Client: At the heart of this site sits an exposed alanine, a tiny side chain with binder residues gathered around it. It belongs to a redoxin domain-containing protein from Hyellaceae, and my binder is a nanobody.

Target: MNTIGNYAPDFELPGIDQKVYHLGNYRRQFQAIAVVFMSDLSEVNHYIERLKQLQTDFGGQKFTVIAIDSNYSPQPIAENIKAMQKYAHARKLNFPYLRDSNQDVAKAFKTQILPTVYLLDSDAVIRYQGRIDDGTESAVNHHYLRNSVESMLAGGRIERNYVDPVGVKINWRPQ

Starting nanobody: DVQLVESGGGLVQPGGSLRLSCAASESIFNIPLIAWYRQGPGEQRELVAVIFSGGRIQYADSVKGRFTISRDNAKNMVYLLMSNLRPEDTAVYYCNRGKNGPWGQGTQVTVSS

Backbone model:
Amino acid sequence: MNTIGNYAPDFELPGIDQKVYHLGNYRRQFQAIAVVFMSDLSEVNHYIERLKQLQTDFGGQKFTVIAIDSNYSPQPIAENIKAMQKYAHARKLNFPYLRDSNQDVAKAFKTQILPTVYLLDSDAVIRYQGRIDDGTESAVNHHYLRNSVESMLAGGRIERNYVDPVGVKINWRPQ
Amino acid sequence: DVQLVESGGGLVQPGGSLRLSCAASESIFNIPLIAWYRQGPGEQRELVAVIFSGGRIQYADSVKGRFTISRDNAKNMVYLLMSNLRPEDTAVYYCNRGKNGPWGQGTQVTVSS
């Protein structure tokens, strides 16, 4: 579902760094935030180095990625966070990685596919939504997220503000 | 911290041309974007042109077709070639790494007959 122009749902989630992130407070530090729904999946992993590069390139200009793992797990939250810490260490993630154990944040954003990104401006309005890029491990032809971040931080236009996500369905809690 | 210094402004007649220079204190190779902004009398600062490290360029509609932005990584320079200048192009021109300061002194461009 395209939500461009809507205010992003607020959230308060624990990160793997043992901090609690409240979007309403945290966003005051930033001009742009890329909220990325993701997990340790092959369909996500080929984007990771490009997400890290985006953080490196623009982190000094009041931009950040915030990643959220919303996949269902029967394990206690402490075990989920340990697994997420192991993944973040192995991949050398350079951005916050948060746990949405009850999946309320994924439901509020109406995201269905991993990975999906929501690029927020300083008012928490969604200005880009969908696919990170069209790349594989070795080639990218369309840098959808990066071009949107670049335009926003320059004060320019985002020409293509929605691209259908490509990936796998979120693993929802069984009824 | 990279410092950016603007130069090349001056007085020019309508229809004339001027090239502005943005000199960086350090390598611009890894800087994701460098942009020109301008602020006319009593106006807010506006984006004029931006060049990204990958080569992508955007122009404000008011200057498209008349201004050309370029970068020379070897010289650590970004240029704004302004052609067919109009009185409404009169402003202080700034280069910066994005829309959020800090701002340099700028360089004055005055288009007057």
């Amino acid at each position: 579902m395209n939500t461009i122009g809507n205010y992003a749902p607020d959230f308060e989630l624990p990160g793997i760094d043992q901090k609690v992130y409240h979007l309403g407070n945290y966003r005051r530090q930033f001009q742009a935030i890329a909220v990325v729904f993701m997990s340790d999946l092959s369909e996500v992993n080929h984007y990771i180095e490009r997400l890290k590069q985006l953080q490196t390139d623009f982190g000094g200009q009041k931009f950040t990625v915030i990643a959220i793992d919303s996949n269902y797990s029967p394990q206690p939250i402490a075990e989920n966070i340990k697994a997420m810490q192991k993944y973040a260490h192995a991949r050398k993630l350079n951005f916050p990685y948060l746990r949405d154990s009850n999946q309320d944040v994924a439901k509020a954003f109406k995201t269905q596919i991993l990975p999906t990104v929501y690029l927020l401006d300083s008012d928490a309005v969604i200005r880009y939504q969908g696919r990170i890029d069209d790349g594989t491990e070795s080639a990218v032809n369309h840098h959808y997220l990066r071009n949107s971040v670049e335009s926003m931080l320059a004060g320019g236009r985002i020409e293509r503000n929605y691209v259908d996500p490509v990936g796998v369905k979120i693993n929802w809690r069984p009824q | 911290d990279v410092q950016l210094v603007e130069s090349g402004g001056g007085l020019v007649q309508p229809g004339g041309s001027l090239r502005l220079s943005c000199a960086a204190s350090e390598s611009i190779f890894n800087i994701p974007l460098i942009a020109w902004y301008r602020q006319g009398p009593g106006e807010q600062r506006e984006l004029v042109a931006v060049i990204f490290s990958g080569g992508r360029i955007q122009y404000a509609d008011s200057v498209k077709g008349r201004f050309t932005i370029s970068r020379d990584n070897a010289k650590n320079m970004v240029y704004l070639l302004m052609s067919n200048l109009r009185p409404e192009d009169t402003a202080v021109y700034y280069c910066n790494r994005g829309k959020n300061g800090p701002w340099g002194q700028g360089t004055q461009v005055t288009v007057s007959s």

Consultant: That is the target's A154, on a helix with N147, E150 and S151. Nearby lie its F58, Q61 and R157. Numbering is sequential along each chain, with no antibody scheme. Every structure and outcome here is computed, and none is measured. Each trial is compared with the best design so far, the parent sequence.

Client: The binder's G101, in CDR3, has no steady contact. Would G101A hurt how it sticks?

Consultant: No, it is predicted to help. A101 only grazes the target's Q61, while binder L33 gains contact with target E150, and binder Y37 with target A154. The methyl group may steady a flexible loop. G101A joins the parent sequence.

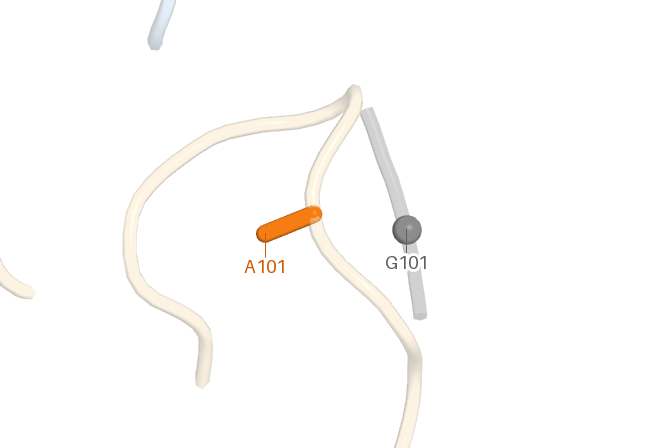
G101A, with the old binder overlaid on the new pose and no target residue near enough to draw; close-ups show old side chains gray, new ones orange and target residues blue. These views use one predicted model apiece and draw its polar contacts as dashes; the description keeps to bonds found in a majority of the models.

Client: In CDR1, P32 rests against the target's F58. In CDR2, R56 hydrogen-bonds to target N147 and forms a salt bridge with E150. Does P32G/R56L undermine the parent sequence?

Consultant: No, it keeps pace in the predictions, and the parent sequence stays. Both new residues make only faint contact, but binder S53 gains hydrogen bonds to target R146 and E150, which may compensate.

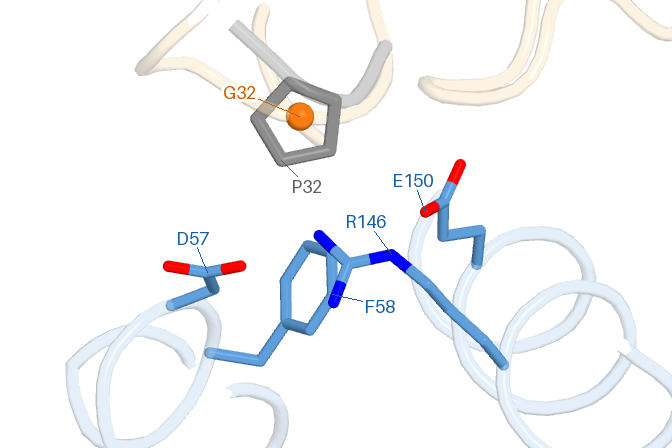
P32G with target D57, F58, R146 and E150.

Client: CDR2's V50 lies against target A154. Would the V50P variant be expected to bind less well?

Consultant: No, comparable binding is predicted, so it isn't adopted. Proline just brushes A154, and binder L47 moves against that alanine, perhaps covering the gap.

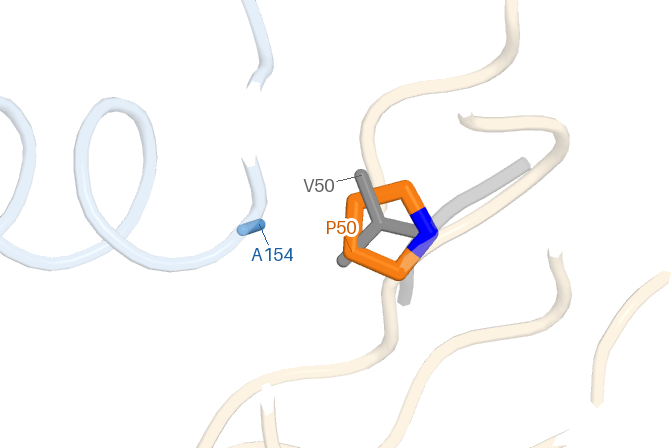
V50P with target A154.

Client: Q58, also in CDR2, hydrogen-bonds to the target's S151 and the backbone of R157. Would Q58H hurt?

Consultant: Yes, it's predicted to hurt badly. Histidine still bonds to S151, but turns toward target N147 and E150 and loses R157. Glutamine's flexible amide can both donate and accept hydrogen bonds, and probably spans helix and loop in a way the ring cannot.

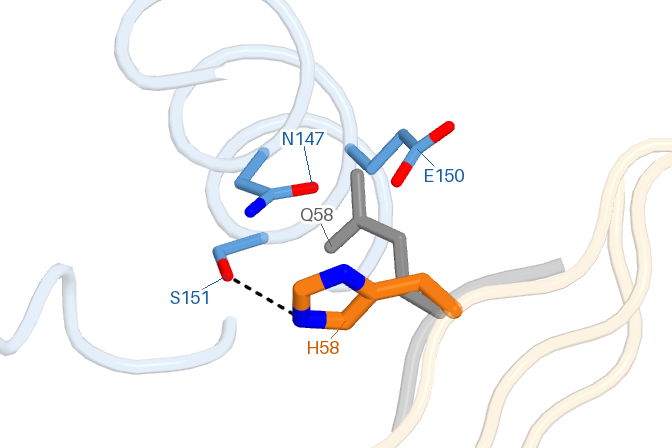
Q58H with target N147, E150 and S151, the old binder overlaid on the new pose.

Client: CDR1's L33 touches target E150 and A154, and CDR2's F52 covers E150 and S151. Does L33T/F52K undermine that fit?

Consultant: Yes, severely, by prediction. Threonine hardly reaches the target, though lysine hydrogen-bonds to its N147 and S151. Those bonds may be a poor exchange for nonpolar cover over the helix, but either replacement could be responsible.

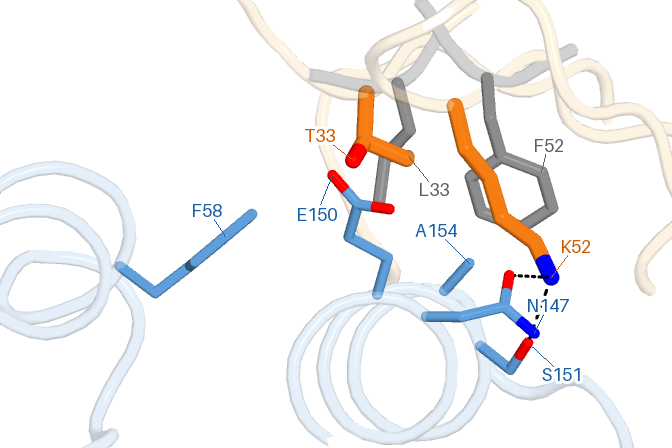
L33T/F52K with target F58, N147, E150, S151 and A154.

Client: With P32 against target F58, and the binder's Q58 linking target S151 and R157, would the P32W/Q58Y variant be expected to bind less well?

Consultant: Yes, much weaker binding is predicted. The nanobody is modelled in a different pose, with tryptophan by the target's L41, N71 and N171, and tyrosine by its Q75, P76 and E79. The original site may lack room for one or both rings.

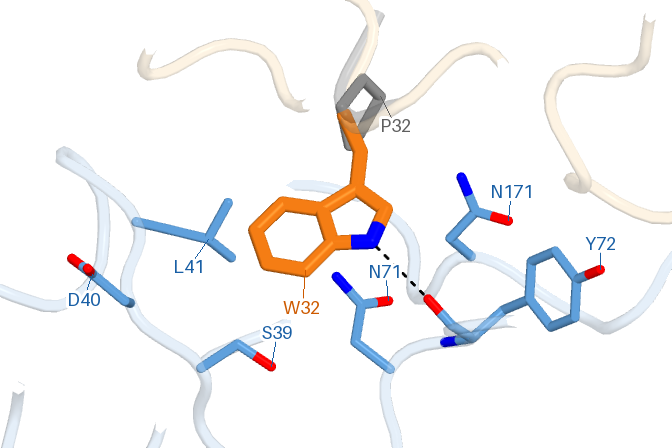
P32W with target S39, D40, L41, N71, Y72 and N171, the old binder overlaid on the new pose.

Client: Would P32M/L33A hurt, given that proline meets target F58 and leucine meets E150 and A154?

Consultant: Yes, the predicted loss is large. Methionine reaches target D57 and F58, but alanine has no lasting contact. The binder's R56 salt bridge goes too, as does its Q58 bond to target S151. Shortening position 33 may leave a hollow that unsettles its neighbors, though methionine could contribute.

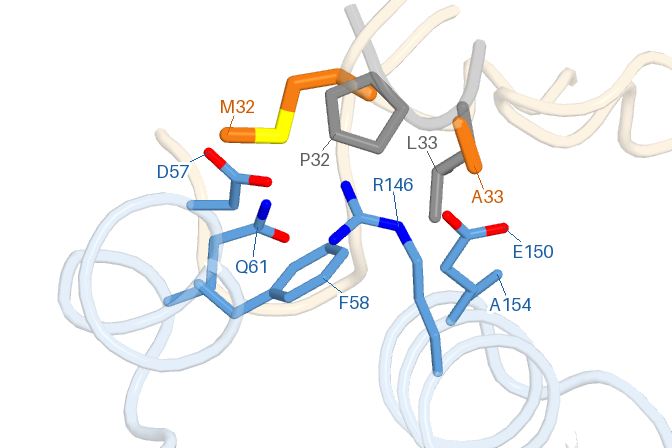
P32M/L33A with target D57, F58, Q61, R146, E150 and A154.

Client: Binder Q58 bonds to target S151 and R157, while CDR3's N100 touches target Q31 and Q61 and bonds to the latter's backbone. Does Q58K/N100L undermine the parent sequence?

Consultant: Yes, heavily, in the predictions. Lysine keeps glutamine's partners, while leucine retains only Q31. Losing Q61 could matter, as could bringing a positive charge near R157, but the effects can't be separated.

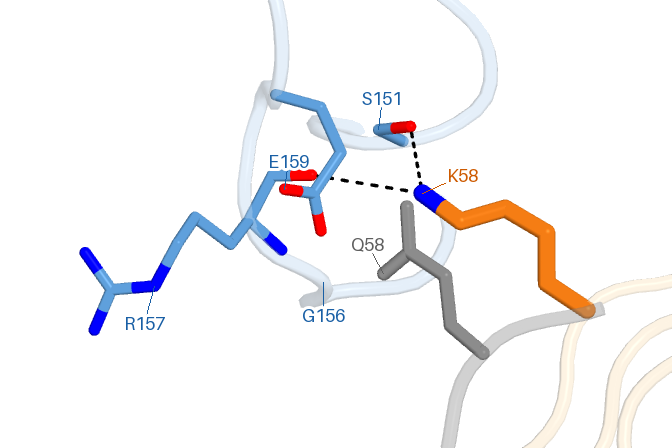
Q58K with target S151, G156, R157 and E159.

Client: R56 engages target N147 and E150, and CDR2's Y59 makes a backbone hydrogen bond to target R157. Would the R56K/Y59H variant be expected to bind less well?

Consultant: Yes, far weaker binding is expected. Lysine skims N147 without forming the salt bridge, and histidine has no steady contact. Keeping the charge doesn't preserve arginine's interactions. Still, the R56L variant holds level without them, so Y59H may share the blame.

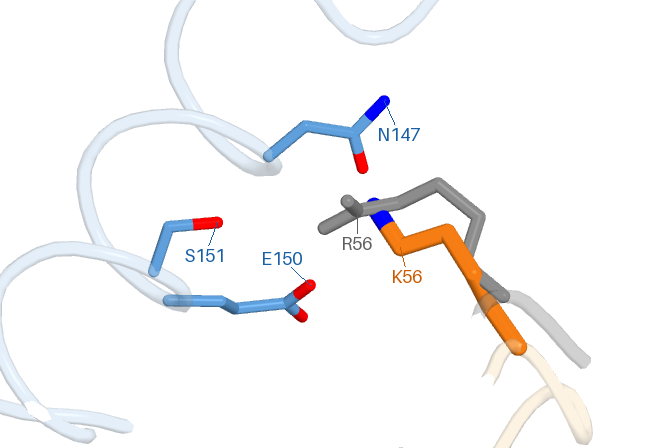
R56K with target N147, E150 and S151.

Client: CDR3's R97 hydrogen-bonds to target Q61 through its backbone. Would R97G hurt?

Consultant: Yes, it's predicted to hurt. The bond survives, so the contacts don't explain the loss. Glycine may leave the loop too mobile.

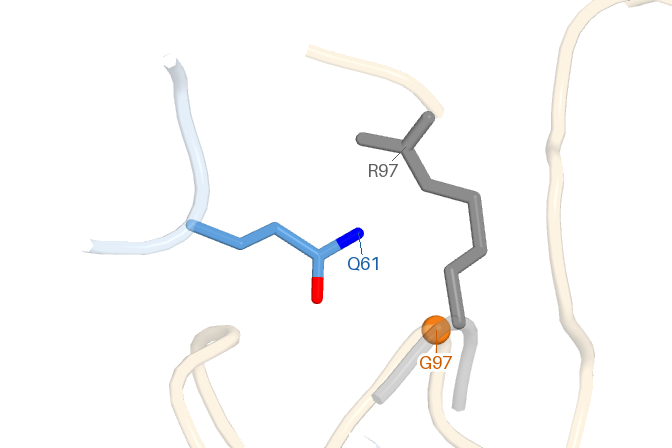
R97G with target Q61.

Client: L33 sits against target E150 and A154, and R56 holds N147 and E150. Does L33I/R56N undermine what the parent sequence does well?

Consultant: No, it is predicted to build on it, and both replacements carry forward. Isoleucine keeps leucine's partners and adds target F58, while binder F52 extends to target A154. Asparagine only grazes N147. Isoleucine's earlier branching plausibly fits better between the target's helices, though this pair doesn't isolate it.

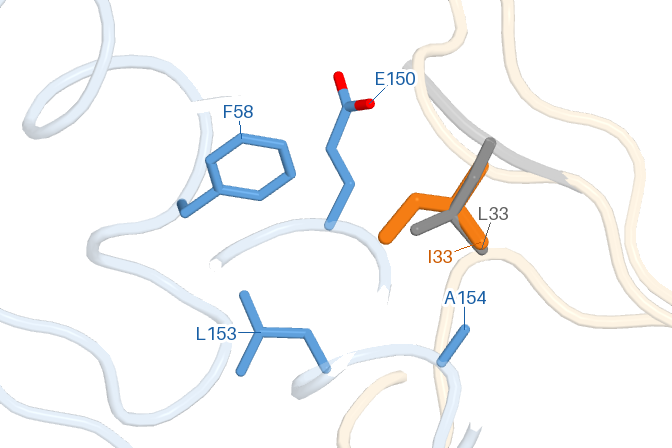
L33I with target F58, E150, L153 and A154.

Client: F52 now covers target E150, S151 and A154, and R97 has its backbone bond to Q61. Would the F52H/R97L variant be expected to bind less well?

Consultant: Yes, a steep drop is predicted. Histidine hydrogen-bonds to E150 and S151 but gives up A154. Leucine scarcely meets Q61, and binder N100 loses that partner too. A polar ring may cover the helix poorly, or CDR3 may be disturbed, or both.

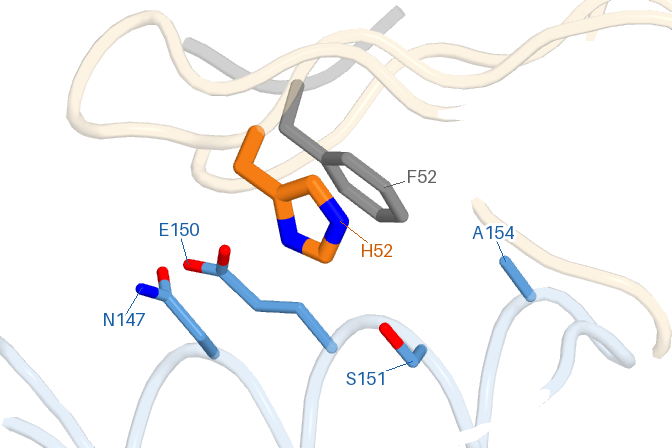
F52H with target N147, E150, S151 and A154.

Client: Would F52P/Y59F hurt, with F52 spread over that helix and Y59's backbone bonded to target R157?

Consultant: Yes, greatly, according to the predictions. Proline touches only target E150, F59 has no steady contact, and binder Q58 loses its bond to R157. Proline covers less surface and may also distort CDR2, although the missing tyrosine hydroxyl could matter too.

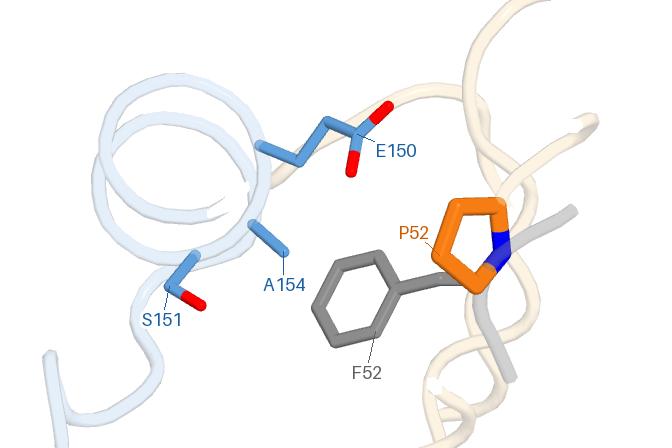
F52P with target E150, S151 and A154.

Client: F52 lies across target E150, S151 and A154, and CDR3's K99 bonds backbone to backbone with target L153. Does F52W/K99R undermine the parent sequence?

Consultant: Yes, it is predicted to fare far worse, with no reliable placement on the target. Both side chains grow, so crowding is possible, but there are no trustworthy contacts to judge from.

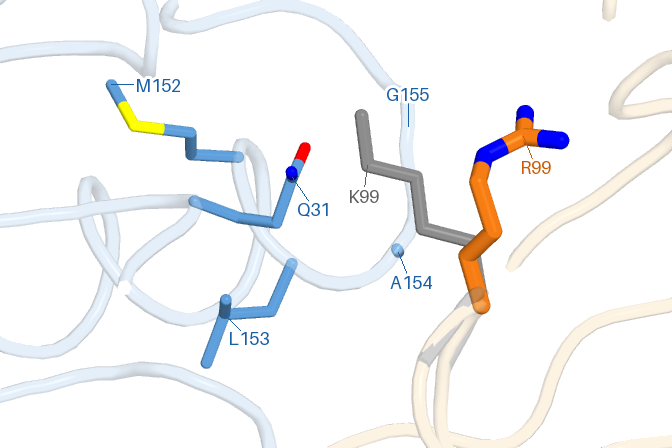
K99R with target Q31, M152, L153, A154 and G155, the variant overlaid on the earlier design's pose.

Client: I33 meets target F58, E150 and A154, and binder Q58 bonds to target S151 and R157. Would the I33F/Q58R variant be expected to bind less well?

Consultant: Yes, much weaker binding is predicted, and the pose is too uncertain to interpret. Phenylalanine might overfill the space, or arginine might be repelled by R157.

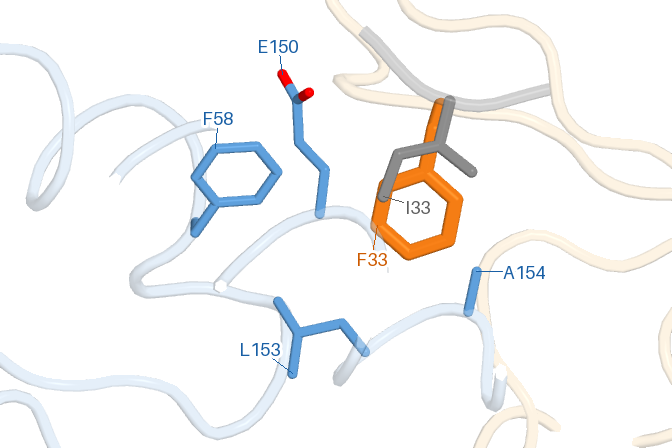
I33F with target F58, E150, L153 and A154.

Client: Would F52V/Y59H hurt, given F52's hold on target E150, S151 and A154 and Y59's backbone bond to R157?

Consultant: Yes, it's predicted to hurt. Valine keeps only E150, histidine just brushes R157, and binder I33 loses target A154. Valine seems too small to stand in for the ring. New bonds from binder S53 to E150 may cushion the loss, and histidine's share is unknown.

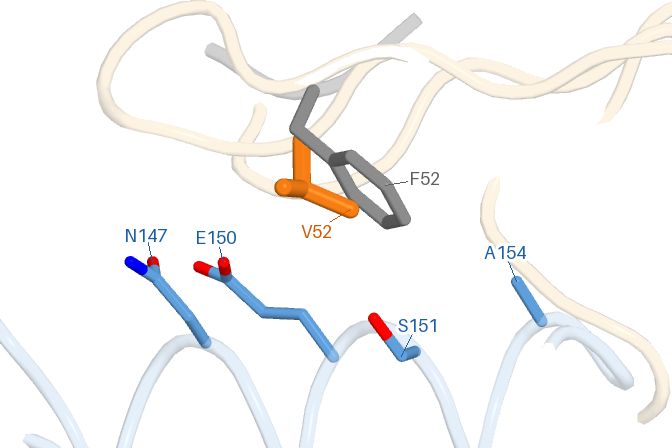
F52V with target N147, E150, S151 and A154.

Client: N56 grazes target N147, and A101 grazes target Q61. Does N56R/A101I undermine the parent sequence?

Consultant: No, the predictions say it builds on it, and both replacements are kept. Arginine restores the salt bridge to target E150 and hydrogen-bonds to N147 and S151. Isoleucine settles against Q61 as binder N100 lets go of it. Longer reach at either position could explain the gain.

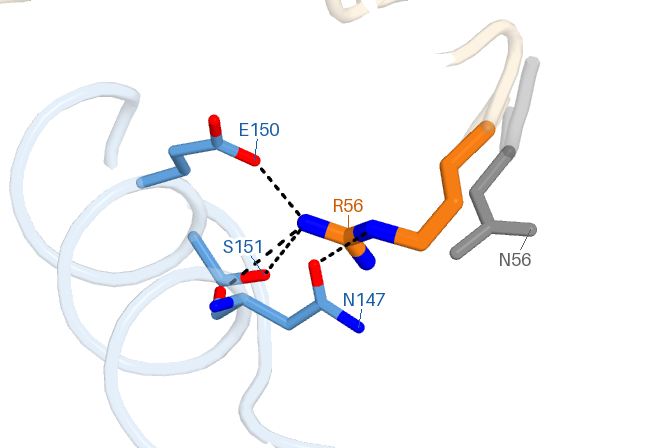
N56R with target N147, E150 and S151.

Client: Which design comes out best overall?

Consultant: That last one. It differs from the start by L33I/G101I and is predicted to bind far better, with a confidently modelled interface.

Final nanobody: DVQLVESGGGLVQPGGSLRLSCAASESIFNIPIIAWYRQGPGEQRELVAVIFSGGRIQYADSVKGRFTISRDNAKNMVYLLMSNLRPEDTAVYYCNRGKNIPWGQGTQVTVSS

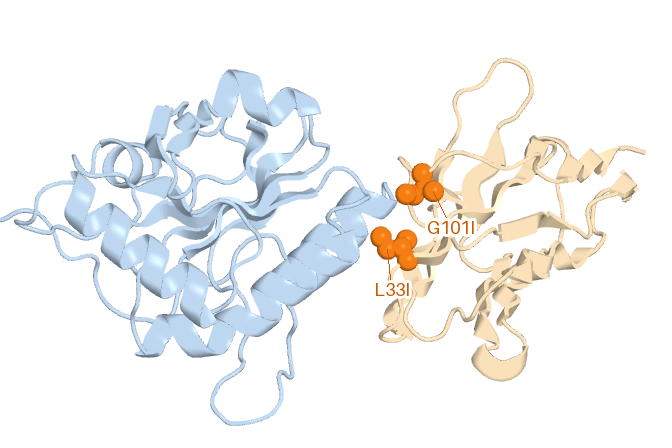
The final complex, with the target pale blue, the binder pale orange and side chains that differ from the start as orange spheres.

Client: So what does this target want from a binder?

Consultant: The predictions favor close nonpolar cover over the target's helix from E150 to A154. That means isoleucine at binder position 33, which also reaches target F58, and phenylalanine at 52. Smaller, larger or more polar residues fare worse at both, though always alongside another replacement.

Around that core, they favor binder Q58 linking target S151 to the R157 backbone, where histidine alone causes a large predicted loss. Binder R56 suits target N147 and E150, although variants can do well without it. The backbones of target A154 and L153 take hydrogen bonds from binder Y37 and K99. Near target Q61, the predictions favor keeping R97 and placing a nonpolar side chain at 101.

Positions 32 and 50 appear more forgiving, at least of glycine and proline respectively. The predictions discourage glycine at 97, rings or positive charges at 58, and, less certainly, replacing Y59. Above all, they suggest avoiding trades of well-fitted nonpolar contact for extra hydrogen bonds.